# Refining a Nanobody Against an AsnC-Family Regulator, One Mutation at a Time

The target is a putative transcriptional regulator of the AsnC family from Nitrososphaerota; the sequence shown may be one domain of it.

Target sequence: MYNELMVSAFVLVNCHFPFDVKIADEVSKLPFVSNVYRTEGRYDLLIKLNADTEDKLKERISGDINTIHGIDATITLTIA

Starting nanobody sequence: QVQLQESGGGLVQAGGSLRLSCAASGTLSSFAVAGWYRQAPGKERELVAGIKRYGRTKYADSVKSRFTISRDNAKNTVYLQMNSLKPEDTAVYYCAARGWDTDDFDYWGQGTQVTVSS

Predicted complex (target, then binder):
């Protein structure tokens, strides 16, 4: 199996309280999202994103993730 | 088979305090979210405060800093401490809960009246 070189990040997400199930499902259908984990604690979701470049990754987060209705806050964890 | 029962409502003067309790007949720790909603006459039911299983809370802006939600999983009870009450807090208050795998609040109490006089 060929493994392409991609830029990845993890994003911690807080959904509009108290809802998170529908948002997790919506995010899981995005083509640039490889994993969605529903979590307990300080955040509701941990998602993994992949893109060709760091600039494209930032565009996905600001344009496609942060604009989803029902997402209240995000924190991006870049992979070095 | 989980049932929710509210208590602690009543009539209180503005500036006063009340403590609402919500007792669950089942295991409260099995709920992902428990909370308090209220409905004033002619208005839609609104979230007042919510608490997740591990303690993260959310409050409506109108009650922030005045109300405190807490849960005691061992006693299967959720509390709402209501301080500095205002006439606009007058409503029927409902305890509600949802499980881990649904956003739907499937469990509701019957409601308890809170009336704040000026």
């Amino acid at each position: 199996m060929y493994n392409e070189l991609m830029v990845s990040a993890f994003v911690l997400v807080n959904c509009h309280f108290p809802f998170d199930v529908k948002i997790a499902d919506e995010v899981s259908k995005l083509p640039f999202v490889s994993n969605v984990y529903r979590t307990e604690g300080r955040y509701d979701l941990l998602i993994k994103l992949n893109a060709d470049t760091e600039d494209k990754l930032k565009e996905r987060i600001s344009g496609d993730i942060n604009t989803i209705h029902g997402i209240d806050a995000t924190i991006t964890l870049t992979i070095a | 088979q989980v049932q929710l029962q509210e208590s602690g409502g009543g009539l209180v003067q503005a500036g006063g305090s009340l403590r609402l309790s919500c007792a669950a007949s089942g295991t409260l720790s099995s709920f992902a979210v428990a909370g308090w909603y209220r409905q004033a006459p002619g208005k839609e039911r609104e979230l007042v405060a919510g608490i997740k299983r591990y303690g993260r809370t959310k409050y409506a802006d109108s009650v922030k800093s005045r109300f405190t939600i807490s849960r005691d999983n061992a006693k299967n009870t959720v509390y709402l401490q209501m301080n500095s009450l205002k006439p606009e807090d007058t409503a029927v208050y409902y305890c509600a809960a949802r499980g881990w795998d649904t956003d739907d609040f499937d469990y509701w109490g019957q409601g308890t009246q809170v009336t704040v006089s000026s």

Every structure and every outcome below is computed by a model, not measured in a laboratory, so whether any of these designs really binds is unknown.

## Round 1: V33D

The first mutation replaces Val33 with Asp in CDR1, the nanobody's first binding loop (numbering runs straight along the chain shown). It falls far behind the starting design in the prediction, so Val33 stays. In the starting design, Val33 rests against Phe17 and Pro18, two nonpolar residues in a loop of the target. With Asp33 the model finds no reliable placement for the nanobody, so there are no new contacts to read. A likely reason is that a charged side chain is a poor match for such a greasy patch.

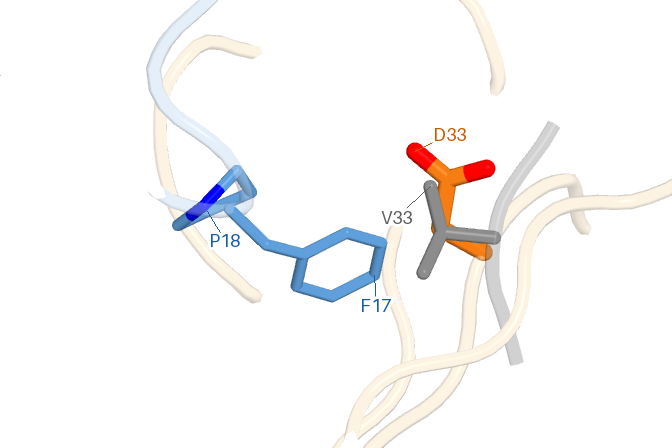
V33D in CDR1, with the old side chain in gray, the new one in orange and the target's Phe17 and Pro18 in blue. Throughout, dashed lines are the polar contacts of just the one model drawn; the text counts only contacts that most of the models share.

## Round 2: R98M

This round moves to CDR3, the third binding loop, and changes Arg98 to Met. The mutation is predicted to weaken binding, and the starting design remains the best design so far. Arg98 forms a salt bridge with the target's Asp20 and its side chain hydrogen-bonds to the backbone of Pro18, although it also lies near the like-charged Arg38. Met98 yields no trustworthy pose. Met has no charge to offer Asp20, which may be why the swap costs so much.

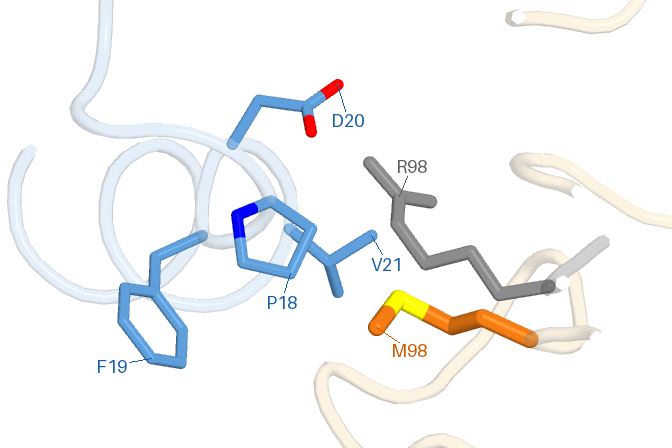
R98M in CDR3, drawn with the target's Pro18, Phe19, Asp20 and Val21.

## Round 3: R53H

Here Arg53 in CDR2, the second binding loop, becomes His. The variant underperforms in silico, and Arg53 is kept. Arg53 has one listed partner, a salt bridge with the target's Glu40. Once His takes its place, the predicted complex is too uncertain to show what replaces that bridge. His is often uncharged near neutral pH, so it may be a less dependable partner for an acidic residue.

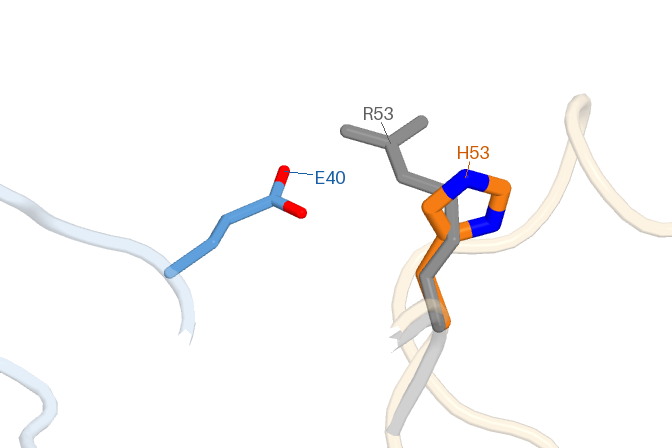
R53H in CDR2, with the variant laid onto the earlier design's pose beside the target's Glu40.

## Round 4: R98K

Position 98 returns, this time with Arg changed to Lys. The mutation outperforms the starting design in silico and becomes the best design so far. Lys98 gives up the salt bridge with Asp20 and the hydrogen bond to the backbone of Pro18; it now lies against Pro18, still near Arg38. Asp20 is not left alone, because the nanobody's Lys52 now forms a salt bridge with it. Phe105 also gains contact with Phe17, while Val33 loses Pro18 and Lys52 loses Phe17. Lys keeps the positive charge that Met lacks, which may be part of why it is tolerated here; the mixed contact changes do not fully explain the gain.

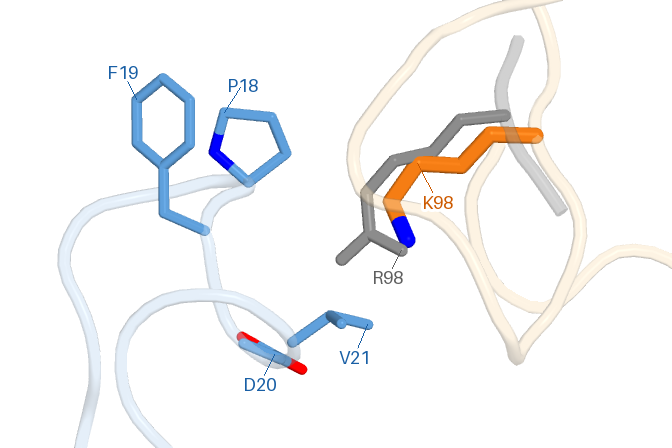
R98K in CDR3, drawn with the target's Pro18, Phe19, Asp20 and Val21.

## Round 5: R53Y

Now Arg53 is changed to Tyr, on the design carrying Lys98. Binding is predicted to weaken greatly, so the mutation is dropped. Arg53 still forms its salt bridge with Glu40 in the best design so far, and with Tyr53 the model again commits to no clear arrangement. Tyr is large and aromatic but carries no positive charge. Together with the His result, this suggests that charge matters more than bulk opposite Glu40.

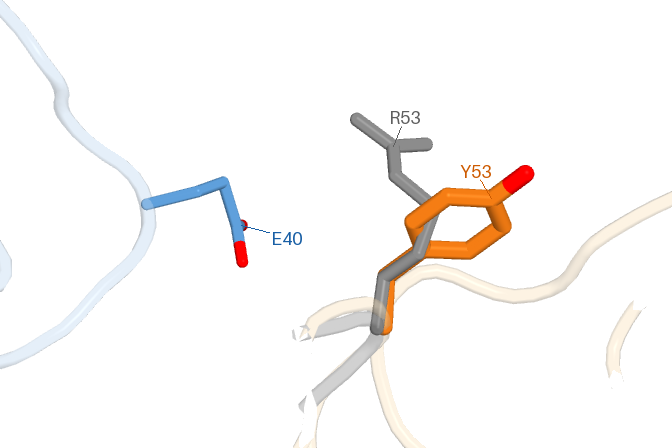
R53Y in CDR2, drawn with the target's Glu40.

## Round 6: W100R

Trp100, in CDR3, is replaced by Arg. The variant comes out behind in the prediction, and Trp100 stays. Trp100 lies across the target's Arg38, Thr39 and Glu40, while its backbone hydrogen-bonds to Arg38. Arg100 keeps the backbone bond, adds a side-chain hydrogen bond to the backbone of Arg38 and gains a salt bridge with Glu40. It also brings a second positive charge close to Arg38 and no longer touches Thr39. Elsewhere, Lys52 regains Phe17 but Lys58 loses a salt bridge with Asp72. The new polar contacts evidently do not compensate, perhaps because of the like charges and the lost aromatic surface.

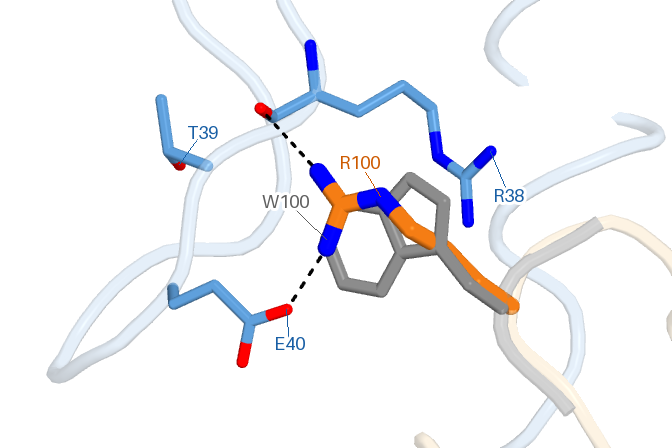
W100R in CDR3, drawn with the target's Arg38, Thr39 and Glu40.

## Round 7: T102N

Thr102, also in CDR3, becomes Asn. This mutation is predicted to weaken binding, and Thr102 is retained. Thr102 only grazes the target's Val21, and Asn102 does the same. The listed contacts therefore do not explain the loss, and it is safer to leave the cause open.

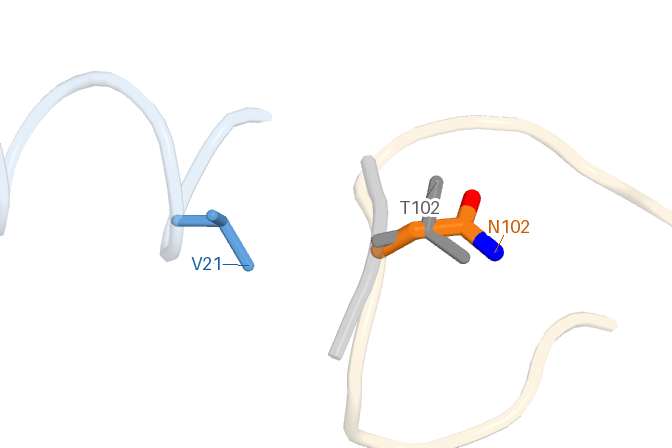
T102N in CDR3, drawn with the target's Val21.

## Round 8: V33A

Val33 in CDR1 is tested again, now as Ala. The mutation comes out ahead in the prediction and is carried forward with Lys98 as the best design so far. Val33 touches Phe17, and the smaller Ala33 still does. Meanwhile the nanobody's Lys52 regains contact with Phe17. One plausible reading is that a small nonpolar side chain suits this spot and leaves more room for its neighbors, whereas the charged Asp does not fit.

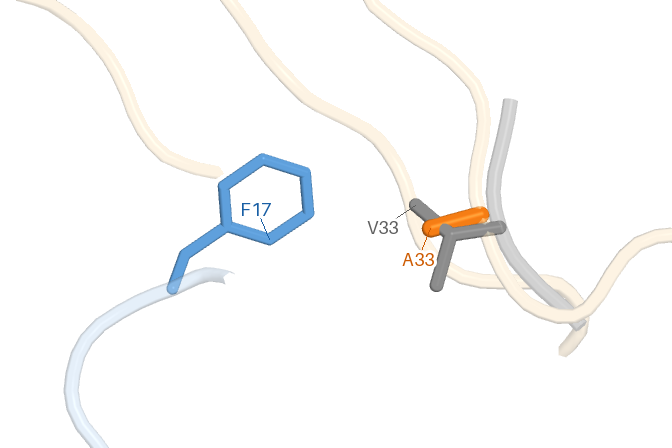
V33A in CDR1, drawn with the target's Phe17.

## Round 9: Y54L

Tyr54 in CDR2 is changed to Leu. The prediction shows essentially no change, so the best design so far keeps Tyr54. Tyr54 lies against the target's Gly41, while Leu54 leans on Glu40 instead. One modest contact replaces another, which is consistent with a position where an aromatic ring is not essential.

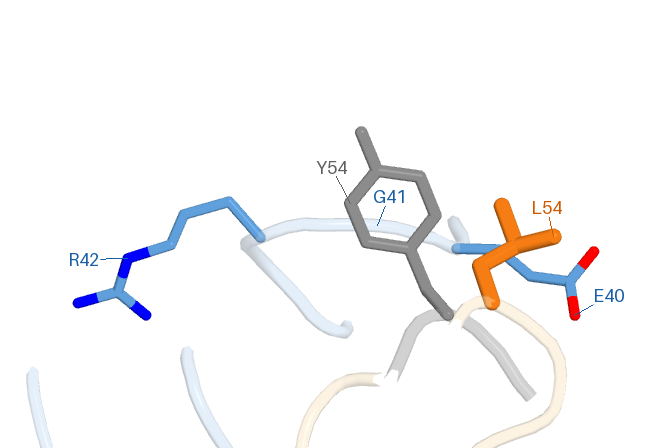
Y54L in CDR2, drawn with the target's Glu40, Gly41 and Arg42.

## Round 10: D103L

Asp103 in CDR3 is replaced by Leu. The variant falls far behind in silico, and Asp103 remains. Asp103 touches Phe19 and Val21, and its side chain hydrogen-bonds to the backbone of Asp20, Val21 and Lys22, making it one of the best-connected residues in the interface. Leu103 leaves the model without a dependable pose. Its side chain is nonpolar and cannot make those hydrogen bonds, which probably accounts for much of the loss.

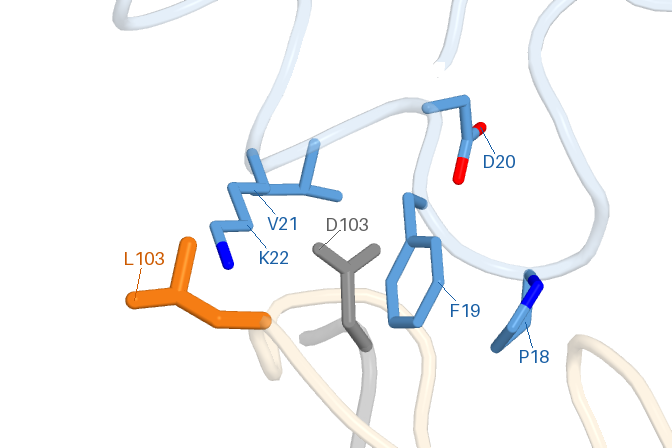
D103L in CDR3, drawn with the target's Pro18, Phe19, Asp20, Val21 and Lys22.

## Round 11: D103E

The same Asp103 now becomes Glu, which keeps the negative charge. Even so, binding is predicted to weaken greatly, and the mutation is set aside. Glu103 still hydrogen-bonds to the backbone of Val21 and Lys22 but loses the bond to Asp20's backbone, and its charge now sits near that acidic residue. Lys52 loses its salt bridge with Asp20, although the nanobody's Asp101 gains one with Arg38. Glu is longer than Asp, so the likely lesson is that length matters here as well as charge.

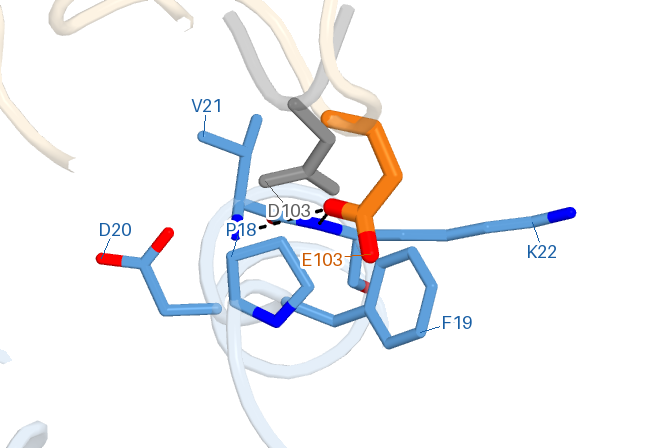
D103E in CDR3, drawn with the target's Pro18, Phe19, Asp20, Val21 and Lys22.

## Round 12: W100D

Trp100 is changed to Asp. The result is far behind the best design so far in the prediction, and Trp100 stays once more. Trp100 covers Arg38 and Glu40 and hydrogen-bonds to Arg38 through its backbone. Asp100 keeps only that backbone bond. The small acidic side chain cannot replace the broad aromatic surface, which seems the simplest explanation.

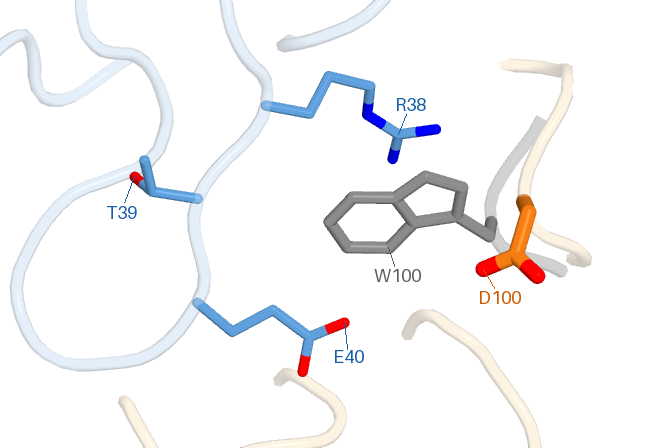
W100D in CDR3, drawn with the target's Arg38, Thr39 and Glu40.

## Round 13: T102I

Thr102 is tried as Ile. The mutation greatly underperforms in silico and is not kept. Thr102 has only its slight touch on Val21 to lose, yet with Ile102 the predicted complex is no longer well defined. Ile is bulkier and fully nonpolar, but the contacts do not show whether either property is to blame.

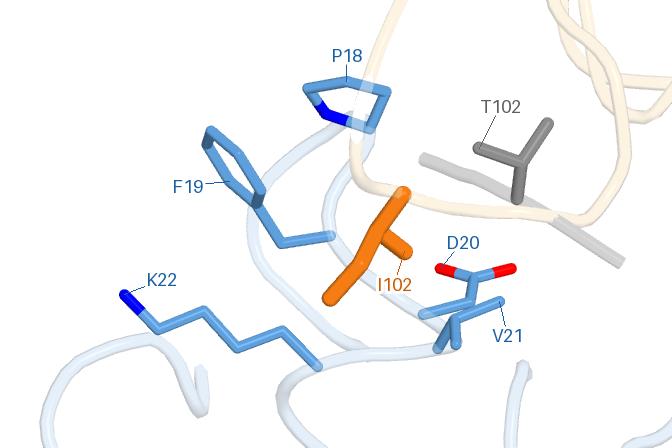
T102I in CDR3, with the variant laid onto the earlier design's pose beside the target's Pro18, Phe19, Asp20, Val21 and Lys22.

## Round 14: R56Q

Arg56 in CDR2 becomes Gln. The two designs are predicted to bind about equally well, so Arg56 is retained. Arg56 has many partners: a salt bridge with Asp44, hydrogen bonds to Asn14 and to the backbone of Gly41 and Arg42, and contact with Arg42's side chain. Gln56 keeps only the hydrogen bond to Arg42's backbone. A long list of contacts evidently does not guarantee a large predicted contribution.

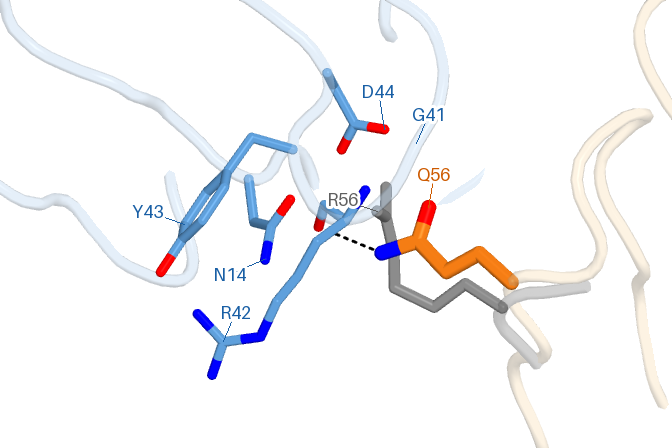
R56Q in CDR2, drawn with the target's Asn14, Gly41, Arg42, Tyr43 and Asp44.

## Round 15: K58S

Lys58, near the end of CDR2, is changed to Ser. The mutation is predicted to strengthen binding and joins Lys98 and Ala33 in the best design so far. Lys58 lies against Phe17, and Ser58 does too, despite being much shorter and uncharged. Perhaps a long charged chain is simply unnecessary beside this aromatic residue, though the unchanged contact does not explain the gain by itself.

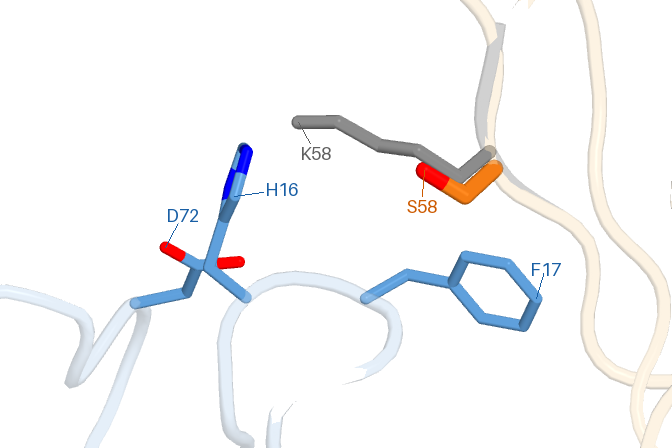
K58S in CDR2, drawn with the target's His16, Phe17 and Asp72.

## Round 16: G50F

Gly50, at the start of CDR2, becomes Phe. The variant comes out behind in the prediction, and Gly50 stays. Gly50 barely meets Phe17, whereas Phe50 lies firmly against it, and Arg56 gains contact with Arg42. More contact does not bring a better result here; the added bulk may crowd a tight spot.

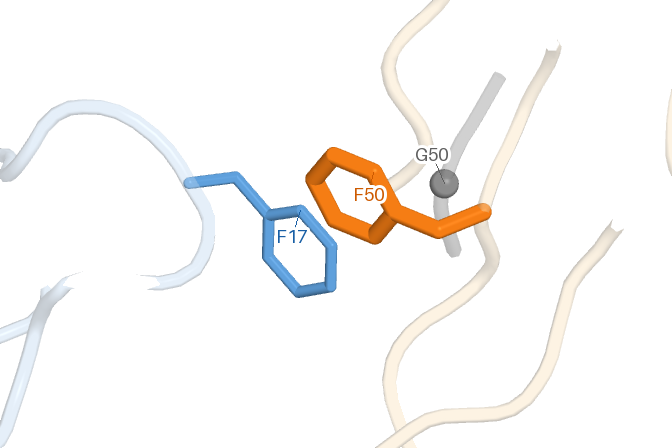
G50F in CDR2, drawn with the target's Phe17.

## The final design and what this target wants

The overall best design carries R98K + V33A + K58S and is predicted to bind far better than the starting nanobody.

Final nanobody sequence: QVQLQESGGGLVQAGGSLRLSCAASGTLSSFAAAGWYRQAPGKERELVAGIKRYGRTSYADSVKSRFTISRDNAKNTVYLQMNSLKPEDTAVYYCAAKGWDTDDFDYWGQGTQVTVSS

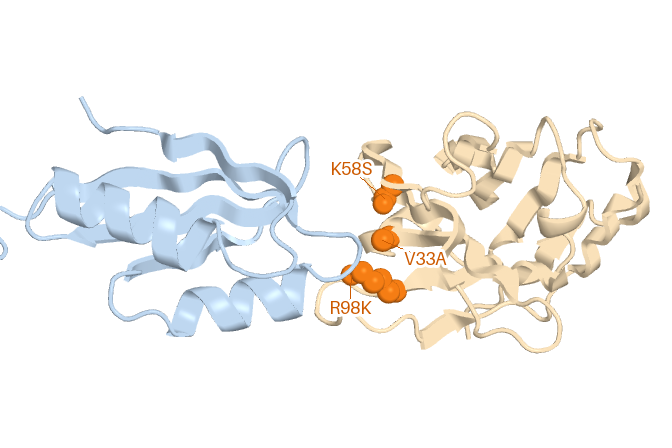
The whole final complex, with the target in pale blue, the nanobody in pale orange and the side chains that differ from the start as orange spheres.

The predictions favor a binder that settles around the target's Phe17 and Pro18 with compact residues. Position 33 wants a small nonpolar side chain such as Ala, not an acidic one; position 58 does well with Ser; and position 50 is better left as Gly than filled with Phe.

Around that patch, charge and shape need to be specific. Arg53 is favored opposite Glu40 over His or Tyr. Position 98 favors Lys over Arg, and Arg over Met. Asp103 is the most exacting position tested for its chemistry: neither Leu nor the longer Glu replaces its link to the backbone of residues 20 to 22. Trp100 should keep its broad aromatic surface over Arg38 and Glu40, since neither Arg nor Asp substitutes for it.

Thr102 is best left alone, although the contacts do not say why. Positions 54 and 56 look more forgiving, at least toward Leu and Gln. Lys52, which meets Phe17, Asp20 and Asp44 in the final model, looks useful but was never mutated, so its importance remains untested.